# Changing a minibinder against spermidine N(1)-acetyltransferase

The target is spermidine N(1)-acetyltransferase from Cyanophyceae. Its site for the binder combines loop, helix and strand residues, with hydrophobic side chains beside polar ones.

Target sequence: MASTELALRALERGDLRFIHDQVNNRSVMAYWFEEPYESFDELEELYSRHIHDNAERRFVVENKDKELVGLVELIEIDYIHRRAEFQIIVAPAHQGKGFARFCIHKALDYSFTILNLHKIYLSVAVDNAKALHLYQECGFAEEGHLVGEFFIEGRYRDVKRMYILQEDYLARAQ

Starting minibinder, 80 residues: DLLAEFAEKLRDVVERMKSMSPEERKAEFDRVIAEYVRVRIEAHAEAEAAGESAEELLKRTKEAYDEITGLLAQQKRLLQ

Computed backbone of the complex, before any changes:
């Protein structure tokens, strides 16, 4: 029931104000563009350049009231090796409501059925126990520990690389 | 079958790319990827409208997907 009240749709230019707001919370948009604190004009230019890049798919998540709840991102989409990197951000005002699990499921379903990808992977900071637990519950497994992978808040942070395969996803769904 | 038709077209594209300039090859590869994405989305929409599960669709289209993947790899090698 809760998942039927959320809708995943393609990111559009009209959503860029929402995306820009998330940058101040070190959202996926900061990592998505690799440039924190971008002006709105710079974000519009990046959108225009990337909208035709088939190695990337970006979606926003709406609730029944058309409020933007979050962002789902597939990047580094490789159609030959059939894999992609995944990230999800739930806007701070909508956190703690179970929305992340539904967003993860929608992203995996799109990836494994529409795009027919073989593998989805992601990175989670090693000290983010909540996210690690959530991804494990969704069927992700750890496949690596990346030392000093991201420079965040003045220091290098370690991450866990987690993955899920299409065959395991489809087996869990039925 | 949309994917089988796309695979047929892609065979021809890969052969024609052998005589293209590097710039033409890059543009053609980008065009092919964009079309492939549209074909995937359309195939899924047709299956959904017909009541076919994603698993059923993936099973009956596996050979086309595998062929397309091999052809895309050949096409990408022409870019190098």
């Amino acid at each position: 029931m809760a998942s039927t009240e959320l809708a995943l749709r393609a990111l559009e230019r009209g959503d860029l104000r929402f995306i820009h707001d998330q940058v101040n919370n070190r959202s996926v948009m900061a990592y998505w563009f690799e440039e924190p604190y971008e002006s709105f004009d710079e974000l519009e230019e990046l959108y225009s350049r990337h909208i035709h890049d088939n190695a990337e798919r970006r979606f926003v998540v709406e609730n029944k009231d058309k409020e933007l709840v979050g962002l789902v991102e597939l990047i580094e989409i490789d159609y030959i090796h059939r894999r992609a990197e995944f990230q999800i951000i739930v806007a701070p005002a909508h956190q703690g409501k179970g929305f992340a699990r539904f967003c993860i499921h929608k992203a995996l379903d799109y990836s494994f059925t529409i795009l027919n990808l073989h593998k989805i992977y992601l990175s989670v900071a090693v000290d983010n126990a909540k996210a690690l637990h959530l991804y494990q519950e969704c069927g992700f497994a750890e496949e690596g520990h990346l030392v000093g992978e991201f420079f965040i808040e003045g220091r290098y942070r370690d991450v866990k690389r987690m993955y899920i395969l299409q065959e395991d996803y489809l087996a869990r769904a039925q | 079958d949309l994917l089988a038709e796309f695979a047929e077209k892609l065979r021809d594209v890969v052969e024609r790319m052998k005589s293209m300039s590097p710039e033409e090859r890059k543009a053609e590869f980008d065009r092919v990827i964009a079309e492939y994405v549209r074909v995937r989305i359309e195939a899924h929409a047709e299956a959904e409208a017909a009541g076919e599960s994603a698993e059923e669709l993936l099973k009956r289209t596996k050979e086309a997907y595998d062929e397309i993947t091999g052809l895309l790899a050949q096409q990408k090698r022409l870019l190098q």

The binder's second and third helices lie against target loop residues Asn54, Tyr79, Ile80 and Asn116 and the helical stretch Thr113 to Leu115. All structures and binding outcomes here are computational predictions, not experimental observations.

## Ile33→Ser/Ile41→Met

Two isoleucines in the binder's second helix change: Ile33 rests against target Asn54 and Tyr79, while Ile41 grazes Tyr110 and Ile114. The predicted effect is negative. This candidate cannot be placed reliably on the target, so no contacts explain the result.

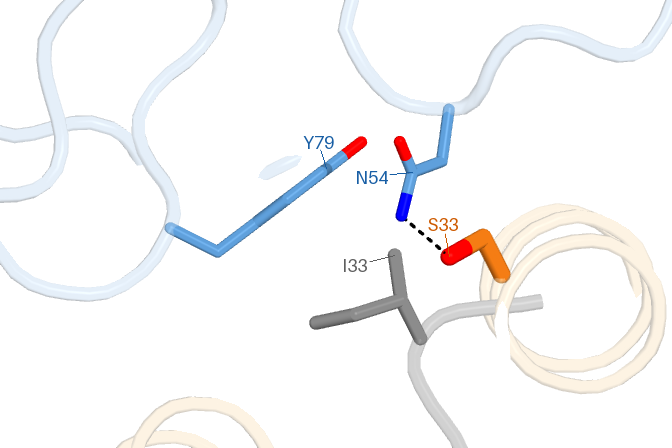
Ile33→Ser near target Asn54 and Tyr79, with the old side chain gray, the new one orange and target residues blue. Dashes in these pictures mark polar contacts in a single prediction; some don't hold up in repeat predictions, and the text doesn't count them.

## Ala34→Ser/Lys76→Arg

Binder Ala34, which brushes target Asn54, becomes serine, and third-helix Lys76, against target Ile80, becomes arginine. Predicted binding is essentially unchanged, and the starting design stays. Ser34 hydrogen-bonds to Asn54 and Arg76 adds a salt bridge to target Asp78, but binder Arg40 leaves target Tyr79, perhaps offsetting these gains.

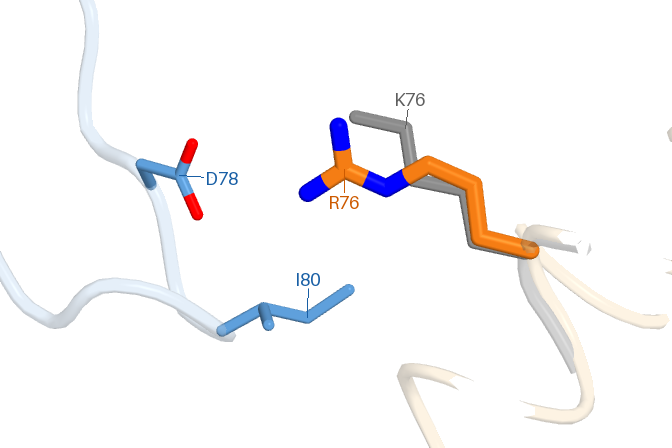
Lys76→Arg with target Asp78 and Ile80.

## Ala34→Ser/Glu55→Val

The same serine now accompanies valine in place of third-helix Glu55, which has no lasting target contact. This candidate comes out ahead in the prediction and becomes the best design so far. Ser34 again bonds to target Asn54, and Val55 meets target Leu170. That hydrophobic contact may distinguish this pair from the previous one, although valine is not tested alone.

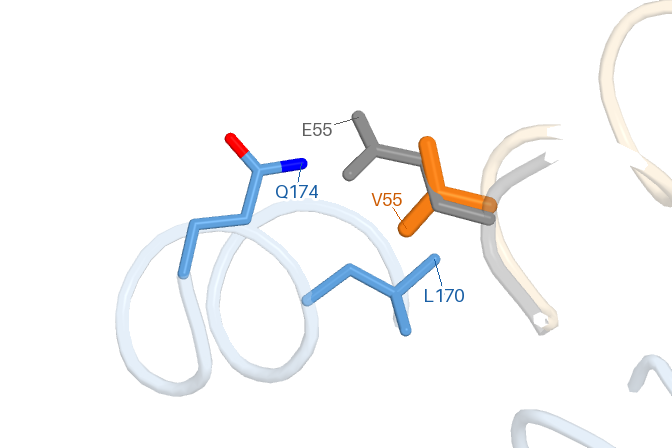
Glu55→Val with target Leu170 and Gln174.

## Tyr65→Trp

Third-helix Tyr65, which lies against target Asn116, receives a larger ring. The prediction hardly moves, so tyrosine stays. Tryptophan meets the same asparagine and finds no additional partner.

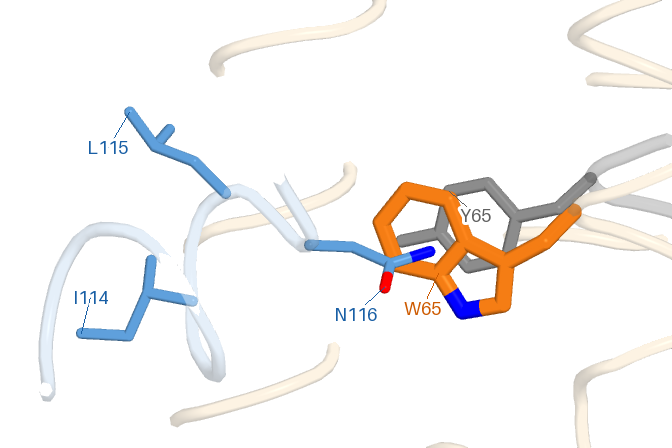
Tyr65→Trp with target Ile114, Leu115 and Asn116.

## Arg40→Met/Gln75→Met

Methionine replaces both second-helix Arg40, which contacts target Leu115, and third-helix Gln75, which has no stable partner. Predicted binding is much stronger, and both changes carry forward.

Met40 touches target Tyr79 as well as Leu115, while Met75 remains unengaged. Binder Tyr36 and Ile41 settle against target Tyr79 and Ile114 respectively, and binder Asp30 gains a backbone hydrogen bond with target Asn54. A flexible, uncharged chain at position 40 plausibly suits this hydrophobic patch, though the two changes' contributions cannot be separated.

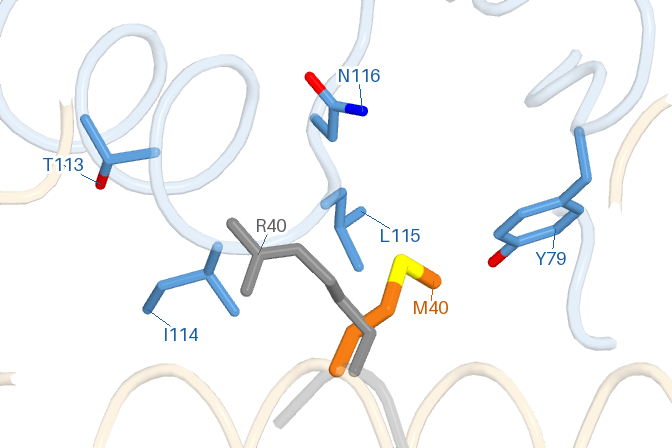
Arg40→Met with target Tyr79 and Thr113 to Asn116.

## Met40→Leu/Ile68→Val

Binder Met40, spanning target Tyr79 and Leu115, becomes leucine, and third-helix Ile68, with no regular target contact, becomes valine. The result is a poorer predicted binder. Leu40 keeps only Leu115, and new hydrogen bonds from binder Tyr65 and Thr69 to target Arg82 do not compensate. Branched leucine may lack methionine's reach, though valine could also contribute.

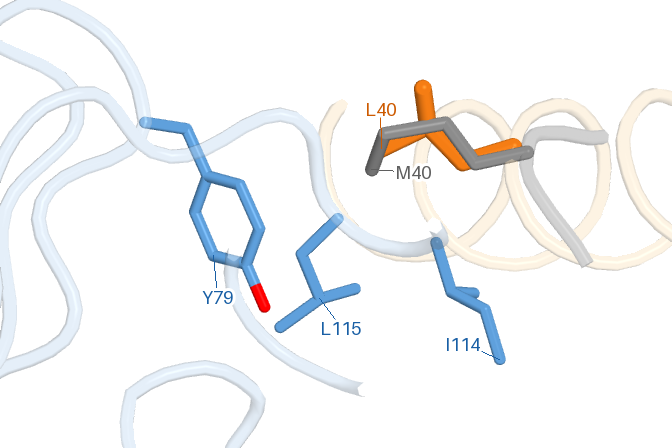
Met40→Leu with target Tyr79, Ile114 and Leu115.

## Ile41→Tyr/Leu72→Val

Binder Ile41, against target Ile114, grows to tyrosine, while third-helix Leu72, against target Tyr79 and Ile80, shrinks to valine. Predicted binding is weaker. Tyr41 adds packing and a hydrogen bond with target Tyr110, but Val72 loses Tyr79 and binder Val55 leaves target Leu170. The lost hydrophobic contacts may outweigh the additions.

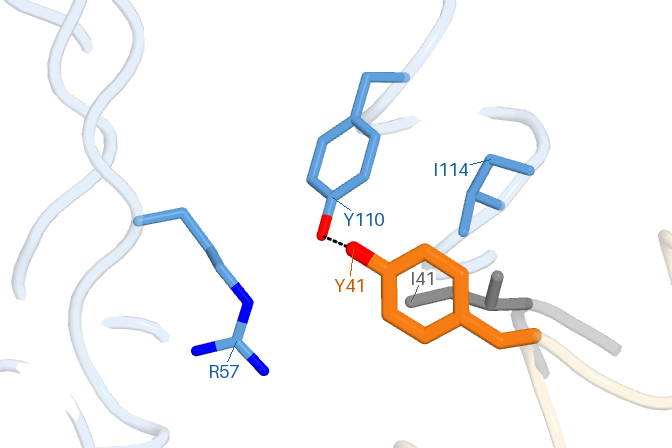
Ile41→Tyr with target Arg57, Tyr110 and Ile114.

## Tyr65→Gln

Glutamine replaces the binder ring resting on target Asn116. The predicted effect is neutral, and the change is not kept. Gln65 only skims target Arg82 and Asn116, while second-helix contacts rearrange with both gains and losses. An aromatic ring seems dispensable here.

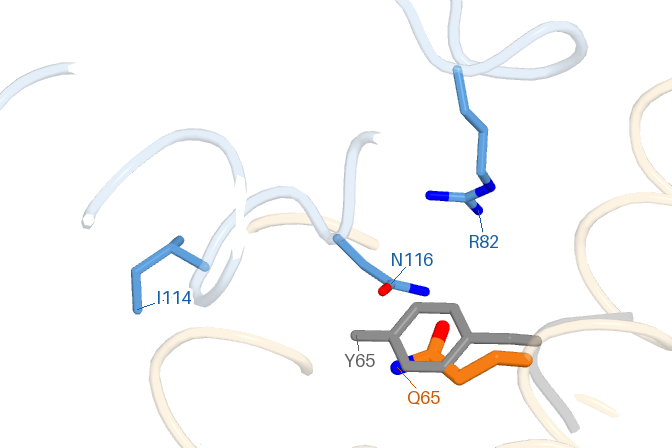
Tyr65→Gln with target Arg82, Ile114 and Asn116.

## Ala54→Thr

Ala54, in the binder's third helix, sits against target Thr113 and becomes threonine. The candidate comes out behind in the prediction. Thr54 keeps that contact, but binder Ile41 loses target Ile114. The branched side chain may be too bulky for this close approach.

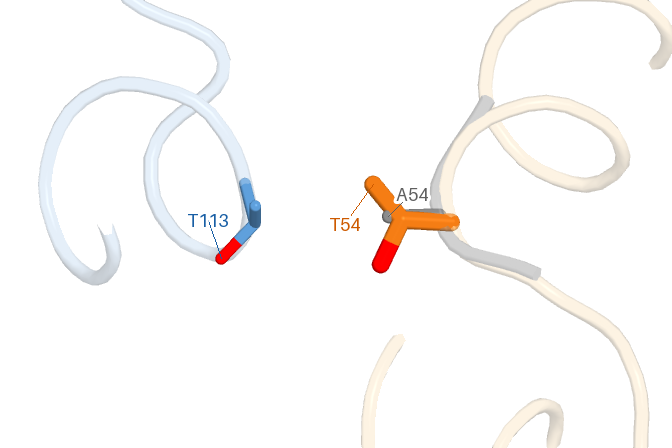
Ala54→Thr with target Thr113.

## Tyr36→Gln/Tyr65→Ile

Two binder tyrosines change: Tyr36, against target Tyr79, and Tyr65, against target Asn116. The predicted effect is strongly negative. Both replacements make only glancing contact, and binder Met40 also loses Tyr79. Since position 65 tolerates other changes, weakened packing around Tyr79 is a likely cause, although Ile65 may share responsibility.

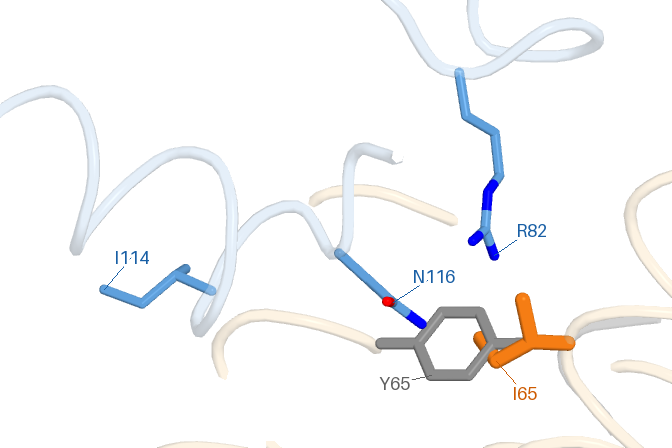
Tyr65→Ile with target Arg82, Ile114 and Asn116.

## Ile41→Phe/Thr69→Asp

Binder Ile41, touching target Ile114, becomes phenylalanine, and third-helix Thr69, touching target Ile80, becomes aspartate. Predicted binding is far weaker. Phe41 reaches target Arg57, Tyr110 and Ile114, and Asp69 trades Ile80 for a salt bridge with target Arg82. Meanwhile binder Tyr36 and His44 lose target Tyr79 and Thr113 respectively, suggesting that the new interactions displace more useful ones.

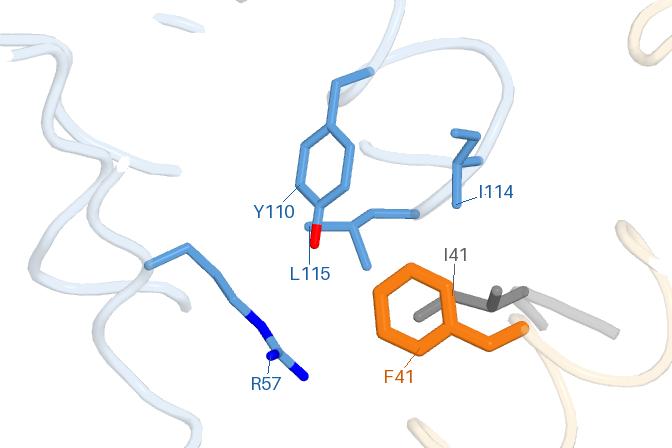
Ile41→Phe with target Arg57, Tyr110, Ile114 and Leu115.

## Leu57→Tyr

Tyrosine replaces the binder's third-helix Leu57, which has no persistent target contact. The predicted effect is positive, making this the best design so far. Tyr57 only brushes target Thr113, but its neighbor Leu58 gains target Leu170, while binder Asp30 loses its hydrogen bond. The benefit may be indirect, through the way the helix sits.

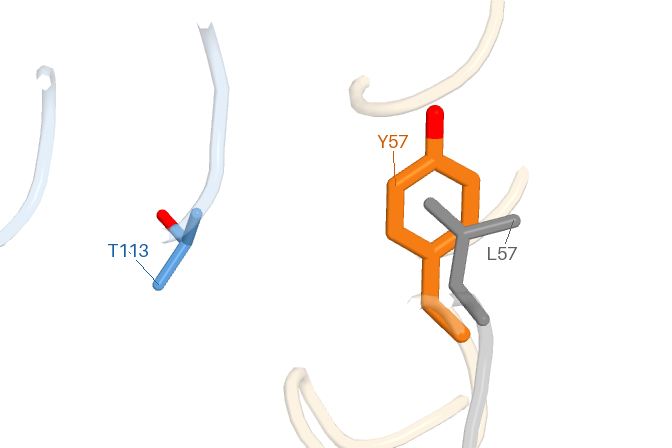
Leu57→Tyr with target Thr113.

## Ser34→Gln/Val37→Asp

In the second helix, Ser34, hydrogen-bonded to target Asn54, becomes glutamine, and Val37, against target Tyr79, becomes aspartate. This candidate falls far behind in the prediction. Gln34 merely grazes target His52 and Asn54, and Asp37 exchanges Tyr79 for a salt bridge with target Arg57. That bridge probably cannot repay the lost contacts and the cost of stripping water from a charge.

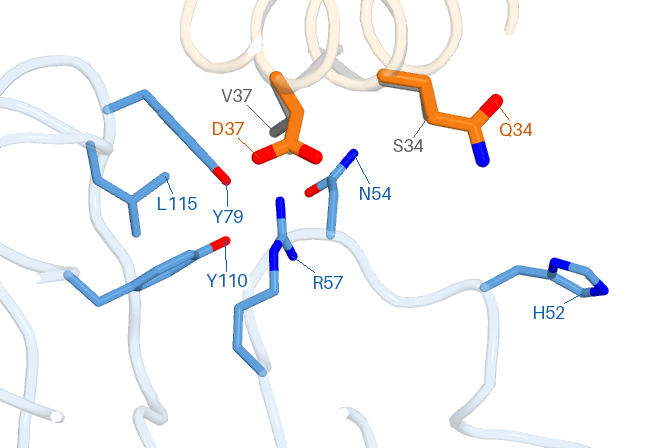
Ser34→Gln/Val37→Asp with target His52, Asn54, Arg57 and Tyr79.

## His44→Trp/Tyr57→Gln

Second-helix His44, lying across target Thr113 and Ile114, becomes tryptophan, and binder Tyr57, lightly touching Thr113, becomes glutamine. The pair makes a poorer predicted binder. Trp44 keeps both partners, but Gln57 has none, and binder Leu58 loses target Leu170. This fits a supporting role for Tyr57, without excluding a cost from tryptophan.

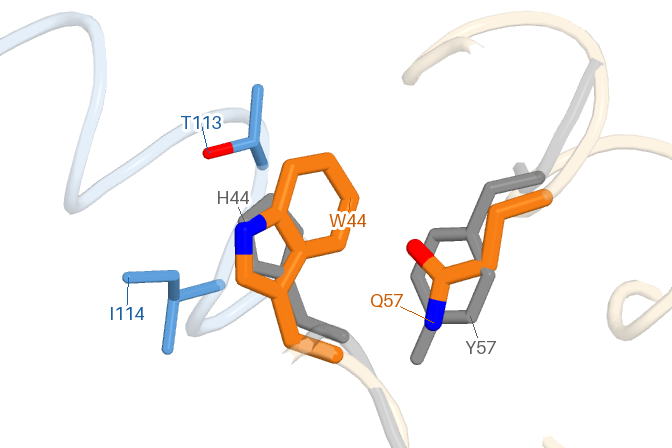
His44→Trp/Tyr57→Gln with target Thr113 and Ile114.

## Leu58→Asp

Aspartate replaces binder Leu58, which contacts target Asn116 and Leu170. Predicted binding weakens. Asp58 retains only Leu170, and binder Ala54 leaves target Thr113, although Val55 gains target Gln174. A carboxylate is probably a poor partner for the nonpolar Leu170.

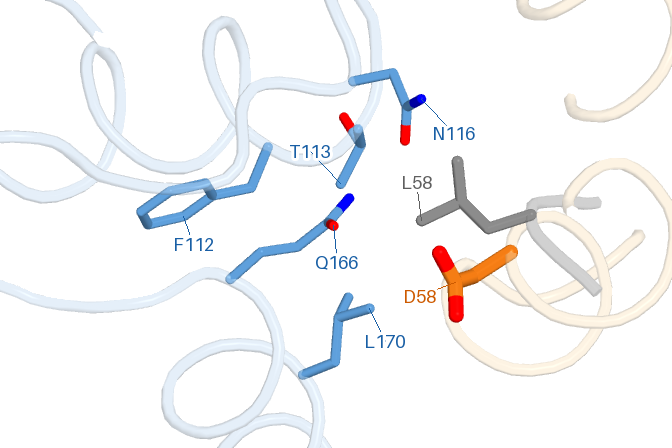
Leu58→Asp with target Phe112, Thr113, Asn116, Gln166 and Leu170.

## His44→Val

Binder His44, against target Thr113 and Ile114, now changes alone to valine. The predicted effect is negative. Val44 reaches only Ile114, and binder Tyr36 and Leu58 lose target Tyr79 and Leu170 respectively. Valine appears too short to cover both of histidine's partners.

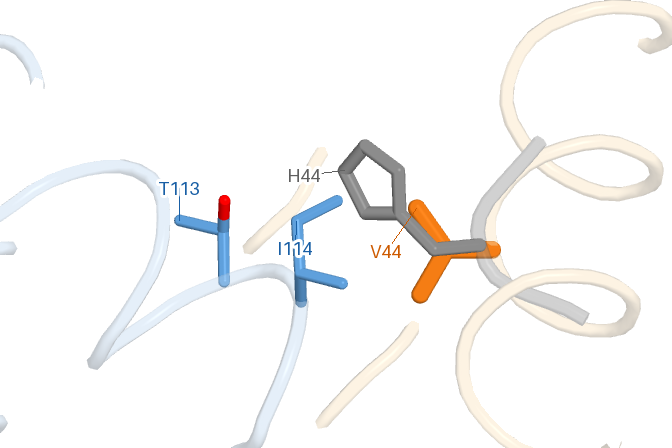
His44→Val with target Thr113 and Ile114.

## Met40→His/Lys76→Arg

Binder Met40, against target Tyr79 and Leu115, becomes histidine, and Lys76, against target Ile80, becomes arginine. This is a much poorer predicted binder. Yet His40 keeps both partners, adds target Ile114 and hydrogen-bonds to the Leu115 backbone, while Arg76 keeps Ile80 and bonds to target His81. The contacts do not explain the drop, though burying a polar ring among hydrophobic residues may be costly.

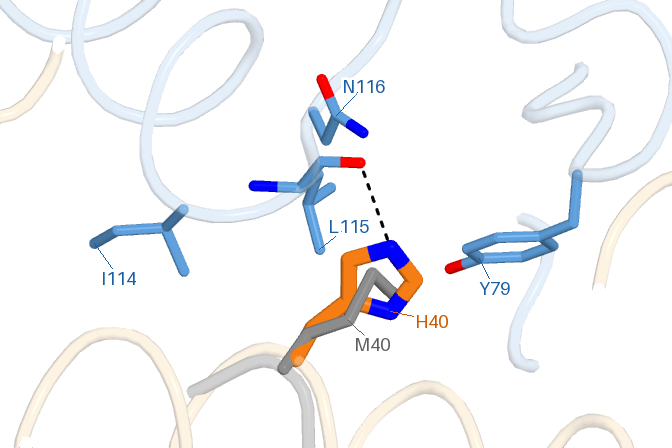
Met40→His with target Tyr79, Ile114, Leu115 and Asn116.

## The final design and what the target wants

The best design overall carries Ala34→Ser/Arg40→Met/Glu55→Val/Leu57→Tyr/Gln75→Met. Its predicted binding is much stronger than the starting design's, and its interface is modelled with confidence.

Final sequence: DLLAEFAEKLRDVVERMKSMSPEERKAEFDRVISEYVRVMIEAHAEAEAAGESAVEYLKRTKEAYDEITGLLAQMKRLLQ

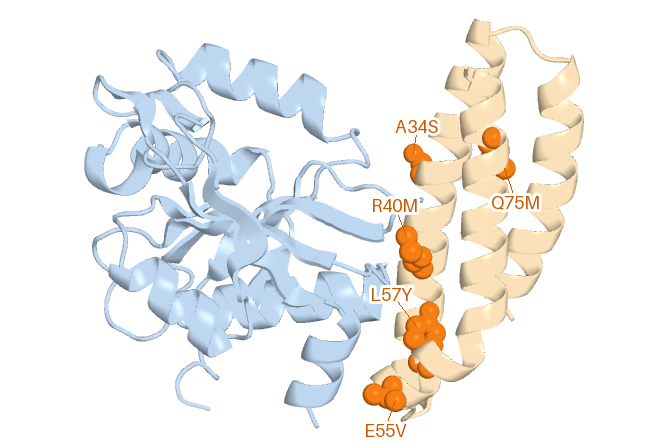
The final complex, with the target pale blue, the binder pale orange and changed side chains as orange spheres.

The predictions favor hydrophobic packing around target Tyr79, supplied by binder Ile33, Tyr36, Val37, Met40 and Leu72. At position 40, designs with flexible, nonpolar methionine fare best. Nearby, small, polar Ser34 hydrogen-bonds to target Asn54, while binder Thr69, Leu72 and Lys76 cover target Ile80.

Toward target Thr113, Ile114 and Leu170, the predictions favor histidine at binder position 44, small alanine at 54, tyrosine at 57 and nonpolar residues at 55 and 58. Position 65 is more permissive, accepting tryptophan or glutamine.

The predictions argue against aspartate at 58 and, on the evidence of paired changes only, against aspartate at 37 or 69, aromatic rings at 41, and polar or shorter replacements around target Tyr79. Added salt bridges and hydrogen bonds bring no predicted gain in the candidates that give up this hydrophobic packing.